User: How can a binder cover a mostly helical patch of greasy side chains while also suiting the charged and polar groups around it? The target is a STAS/SEC14 domain-containing protein from Corallococcus, and the design is an 86-residue minibinder.

Target: MEHQIREWTCGAHRIRMTAPDVLHTKYTGVVGLQDAKWALRVYEEMAAKGPFYLVAEVPGSELPAESRKYLANNVRAEWMRSVVYVGSDLSQRVVGKAMSVAMLLTGHAASFDTVFVDTMAQAEAWVDAHRLDHAPRRVG

Starting binder: MRELYEYVIERLREIDEGSPEDLLLILLIIFEFMEENIDDEDLRKLVKAMLKPLLEYLKENRGKTKKFRNIYEAIEDLLDFIDDAD

Expert: It has to match nonpolar shapes without burying charges that lack partners. All structures and effects of replacements here are computed, not measured. Each mutant is compared with its parent, the best design so far.

User: Binder Glu21, in helix 2, rests against target Leu90. Does E21I raise, lower or preserve binding?

Expert: It sharply lowers predicted binding. No reliable bound arrangement emerges, so contacts cannot explain why a greasier residue fares badly beside leucine.

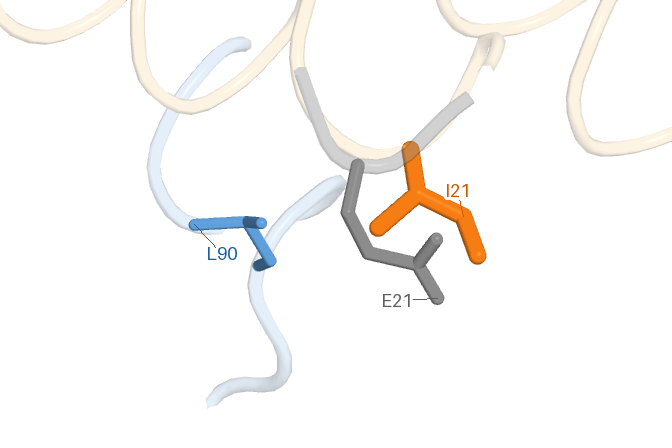
E21I is overlaid on the parent's pose by target Leu90, with the old side chain gray, the new orange and target residues blue. Each close-up shows one of several predicted models, with close polar atoms joined by dashes; the text goes by what most predictions agree on, which may be fewer bonds.

User: Binder Glu32 grazes target Lys97. With E32L, would the complex be more or less stable?

Expert: Much less stable, by prediction, with no dependable placement of the binder. A negative charge near that lysine may matter despite little direct contact.

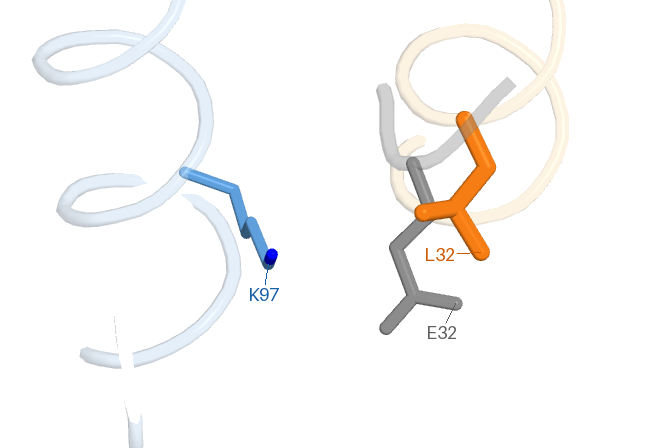
E32L is overlaid on the parent's pose near target Lys97.

User: Binder Ala74, in helix 4, lightly touches target Arg68, Val95 and Ala98. Is A74S worth keeping?

Expert: Not especially; predicted binding barely changes, and alanine stays. Serine brushes Arg68 and Val95, apparently small enough to fit in this parent.

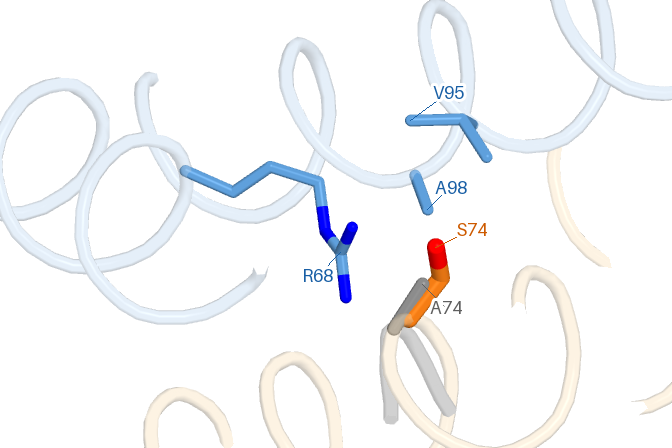
A74S appears with target Arg68, Val95 and Ala98.

User: Binder Phe31 lies against target Val94, Lys97 and Ala98. How does affinity change with F31L?

Expert: Predicted affinity rises, making this the parent. Leucine keeps the Lys97 and Ala98 contacts but leaves Val94, while binder Glu35 gains packing against Lys97. The smaller side chain may let that charged pair settle together.

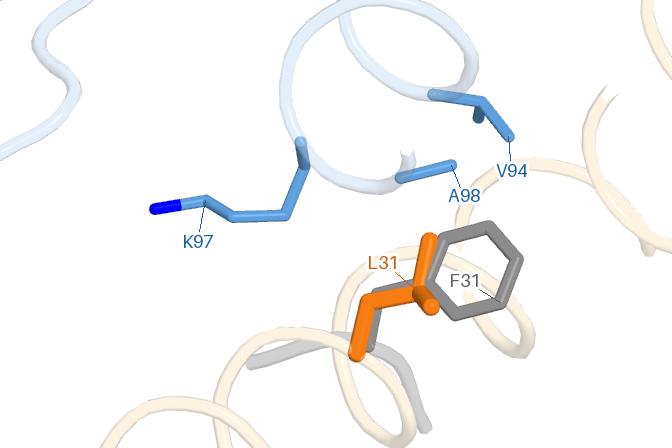
F31L appears with target Val94, Lys97 and Ala98.

User: Binder Leu78, in helix 4, contacts target Val101 and Ala102. After L78N, is binding more or less avid?

Expert: Far less avid, the prediction suggests, and the binder's placement is uncertain. A polar amide probably pays for shedding water against these nonpolar residues.

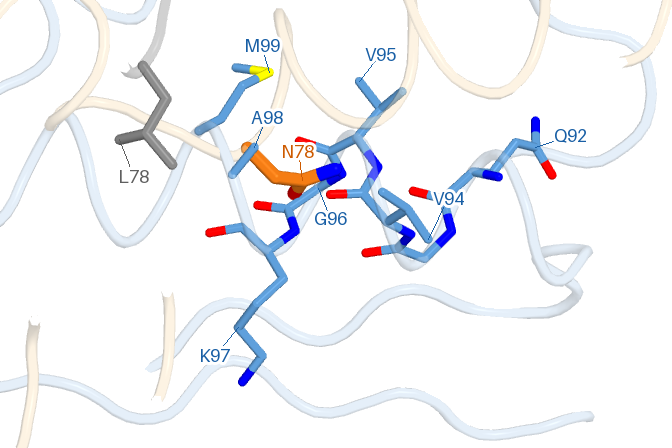
L78N is overlaid on the parent's pose beside target Gln92 through Met99.

User: Binder Leu27, in helix 2, touches target Val94. Does L27Y raise, lower or preserve binding?

Expert: It greatly lowers modelled binding, leaving no convincing complex. Tyrosine may be too bulky or polar for the space beside the valine.

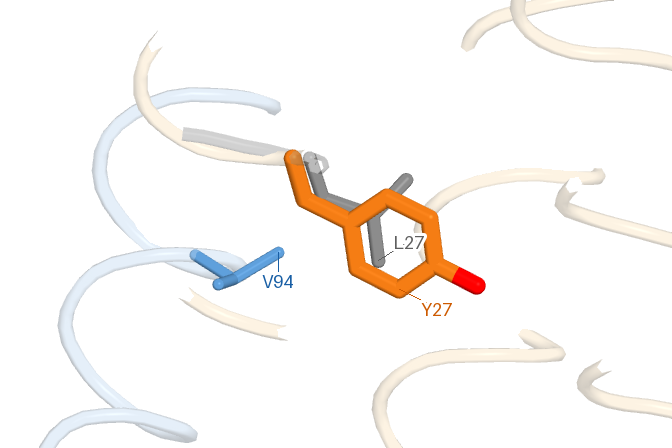
L27Y appears with target Val94.

User: Back at binder Leu78, against target Val101 and Ala102, would L78Y make the complex more or less stable?

Expert: Less stable, as computed. Tyrosine hydrogen-bonds to the backbone of target Arg68 and contacts Arg68, Ala72, Ala98 and Met99. However, binder Lys66 loses its salt bridge to target Glu62, and binder Phe81 leaves target Asn73. The large ring seems to find new partners at its neighbors' expense.

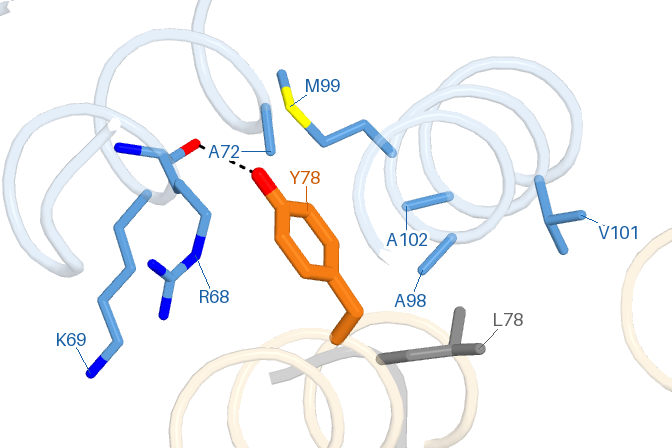
L78Y appears with target residues including Arg68, Ala72, Val101 and Ala102.

User: Binder Glu35 leans on target Lys97 and forms a salt bridge with it. Is E35D worth adopting?

Expert: No, predicted binding declines steeply, with no trustworthy pose. Aspartate keeps the charge but is one carbon shorter, so reach probably matters.

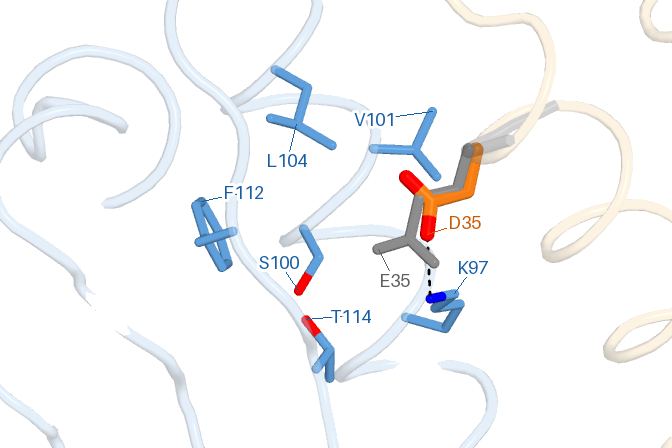
E35D appears with target residues including Lys97, Val101 and Leu104.

User: Binder Phe81, in helix 4, meets target Ala72, Asn73, Ala102 and Thr106. What does F81Y do to affinity?

Expert: Predicted affinity rises greatly, and this mutant becomes the parent. Tyrosine gives up Ala72, stays against Ala102 and Thr106, and hydrogen-bonds to Asn73. Its hydroxyl-bearing ring likely suits this boundary between greasy and polar surface.

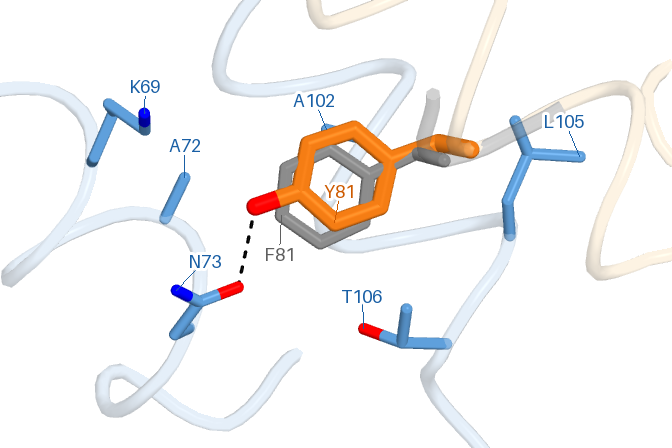
F81Y appears with target residues including Asn73, Ala102 and Thr106.

User: Binder Ala74 now sits against target Arg68. After A74E, is binding more or less avid?

Expert: Much less avid, by prediction, with no well-defined complex. Although arginine offers an opposite charge, there may be too little room for glutamate.

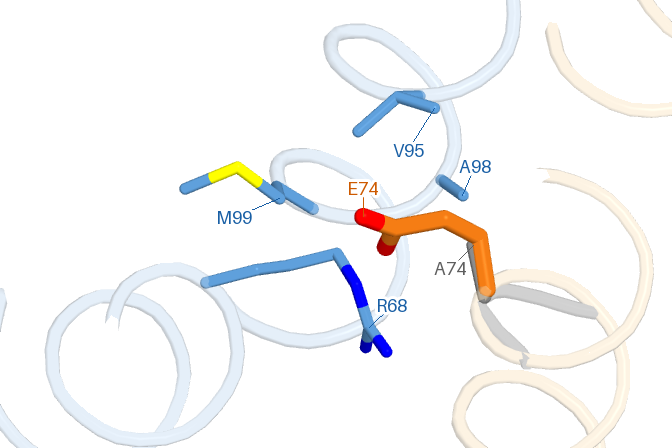
A74E is overlaid on the parent's pose near target Arg68, Val95, Ala98 and Met99.

User: With binder Ala74 against target Arg68 in this parent, would A74S make the complex more or less stable?

Expert: Far less stable, as modelled. The binder shifts, and serine only skims target Lys97, Val101 and Leu104. Binder Leu24 and Leu25 lose target Ser91 and Leu90 respectively, and binder Lys67 loses a salt bridge to target Asp89. Tolerance for serine seems to depend on the surrounding sequence, though the contacts do not reveal why.

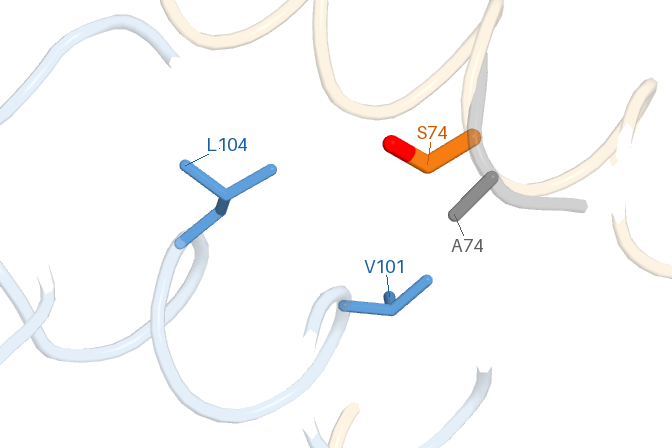
A74S appears near target Val101 and Leu104, with the parent overlaid on the mutant's pose.

User: Binder Leu24 touches target Leu90, Ser91 and Val94; binder Leu25 touches Leu90; and binder Ile71 touches Ser91 and Val94. Does L24F+L25K+I71V raise, lower or preserve binding?

Expert: It raises predicted binding, and all three carry forward. Each position keeps its partners, while binder Arg69 gains a salt bridge to target Glu62 and binder Ala74 meets target Val95. Redistributed bulk may seat the helices better, but no single replacement can be credited.

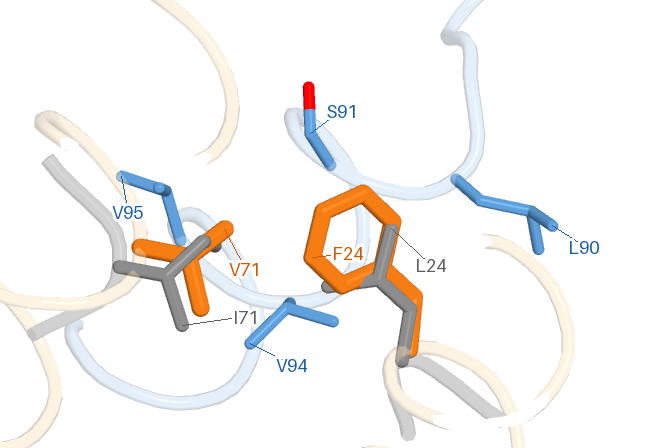
L24F and I71V appear with target Leu90, Ser91, Val94 and Val95.

User: Binder Met50, in helix 3, has no consistent target contact. Is M50L worth keeping?

Expert: Not especially; computed binding hardly moves, so methionine stays. Leucine also lies off the interface, which probably explains this, although binder Tyr81 loses contact with target Thr106.

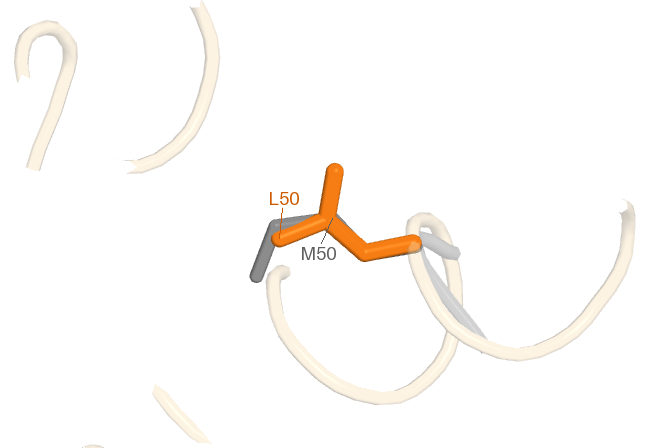
M50L appears with no target residue close enough to draw.

User: Binder Ala49 makes no lasting target contact, and binder Ala74 touches target Arg68 and Val95. Binder Asp77 salt-bridges to Arg68 and rests on target Lys69. How does affinity respond to A49K+A74S+D77E?

Expert: Predicted affinity falls. In the binder, Lys49 stays off the interface, Ser74 retains only Val95, and Glu77 keeps the bridge but leaves Lys69. Binder Glu73 trades its backbone hydrogen bond with Arg68 for a salt bridge. A disturbed fit around that arginine is plausible, but the replacements' effects cannot be separated.

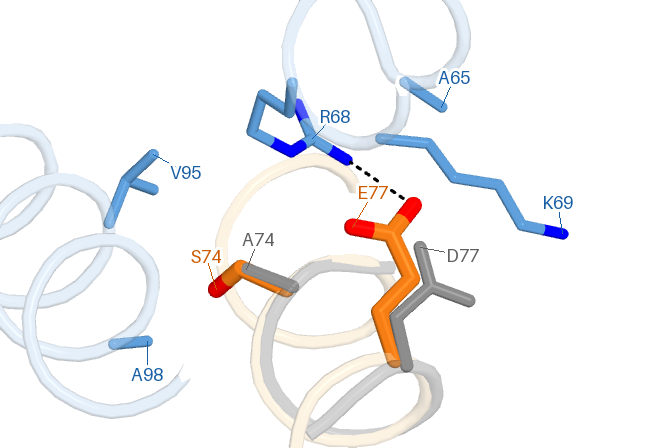
A74S and D77E appear with target residues including Arg68, Lys69 and Val95.

User: Binder Leu28 contacts target Arg93 and Val94, binder Glu35 pairs with target Lys97, and binder Asp77 meets target Arg68 and Lys69. After L28F+E35K+D77E, is binding more or less avid?

Expert: Far less avid, the prediction indicates. Phe28 adds target Lys97 and Phe116, and Glu77 keeps both partners. Lys35 touches target Leu104 but puts a positive charge beside Lys97. Binder Glu32 now bridges to Lys97 and binder Asn70 meets target Glu62, while binder Lys66 loses its Glu62 bridge and binder Glu73 its hydrogen bond to Arg68. Repulsion between the lysines is a likely contributor, though this mutant does not isolate it.

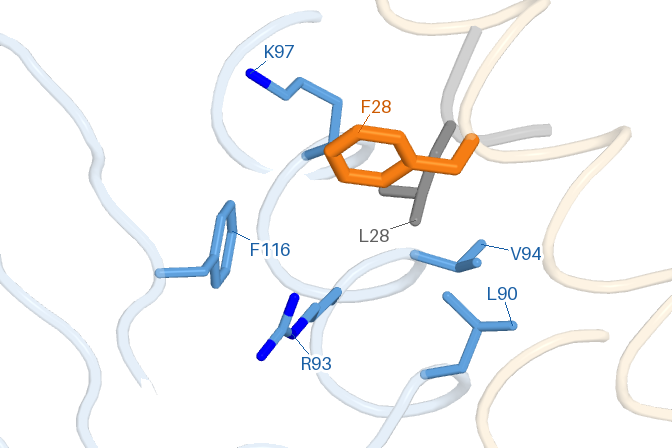
L28F appears with target Leu90, Arg93, Val94, Lys97 and Phe116.

User: In the parent, binder Glu32 only brushes target Lys97. Does E32D raise, lower or preserve binding?

Expert: It preserves predicted binding, and the parent stays. Aspartate forms a salt bridge with Lys97 without clear benefit. Alongside E32L, this suggests that charge matters more than length here.

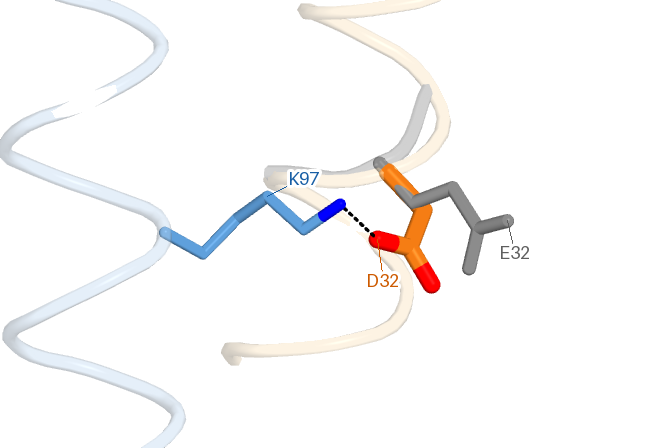
E32D appears with target Lys97.

User: Which design is best overall?

Expert: The one carrying L24F+L25K+F31L+I71V+F81Y, which has a confidently modelled interface and is predicted to bind far better than the start.

Its sequence: MRELYEYVIERLREIDEGSPEDLFKILLIILEFMEENIDDEDLRKLVKAMLKPLLEYLKENRGKTKKFRNVYEAIEDLLDYIDDAD

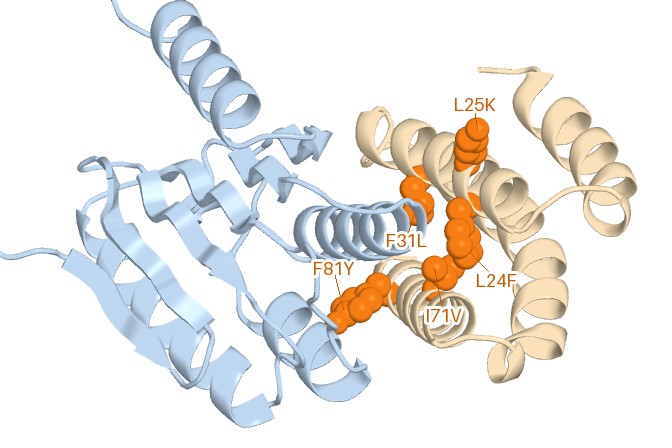
The whole complex shows the target in pale blue and the binder in pale orange, with side chains changed from the start as orange spheres.

User: What does this target want from a binder?

Expert: The predictions favor nonpolar cover along the target helix from Leu90 to Thr106. Binder Phe24, Leu27, Leu28 and Val71 surround target Val94; binder Leu31 and Leu78 meet target Ala98; and binder Met34 and Ile38 reach target Leu105. Leucine is preferred over phenylalanine at binder position 31, and tyrosine at 81, where it can hydrogen-bond to target Asn73.

Around that core, they favor complementary charges: full-length Glu35 and an acidic residue at 32 on the binder for target Lys97, binder Asp77 for target Arg68, and binder Lys66 and Arg69 for target Glu62.

Within the binder, the predictions argue against greasy replacements for Glu21 or Glu32, tyrosine at 27 or 78, asparagine at 78, enlarging Ala74, and shortening Glu35 or, probably, reversing its charge.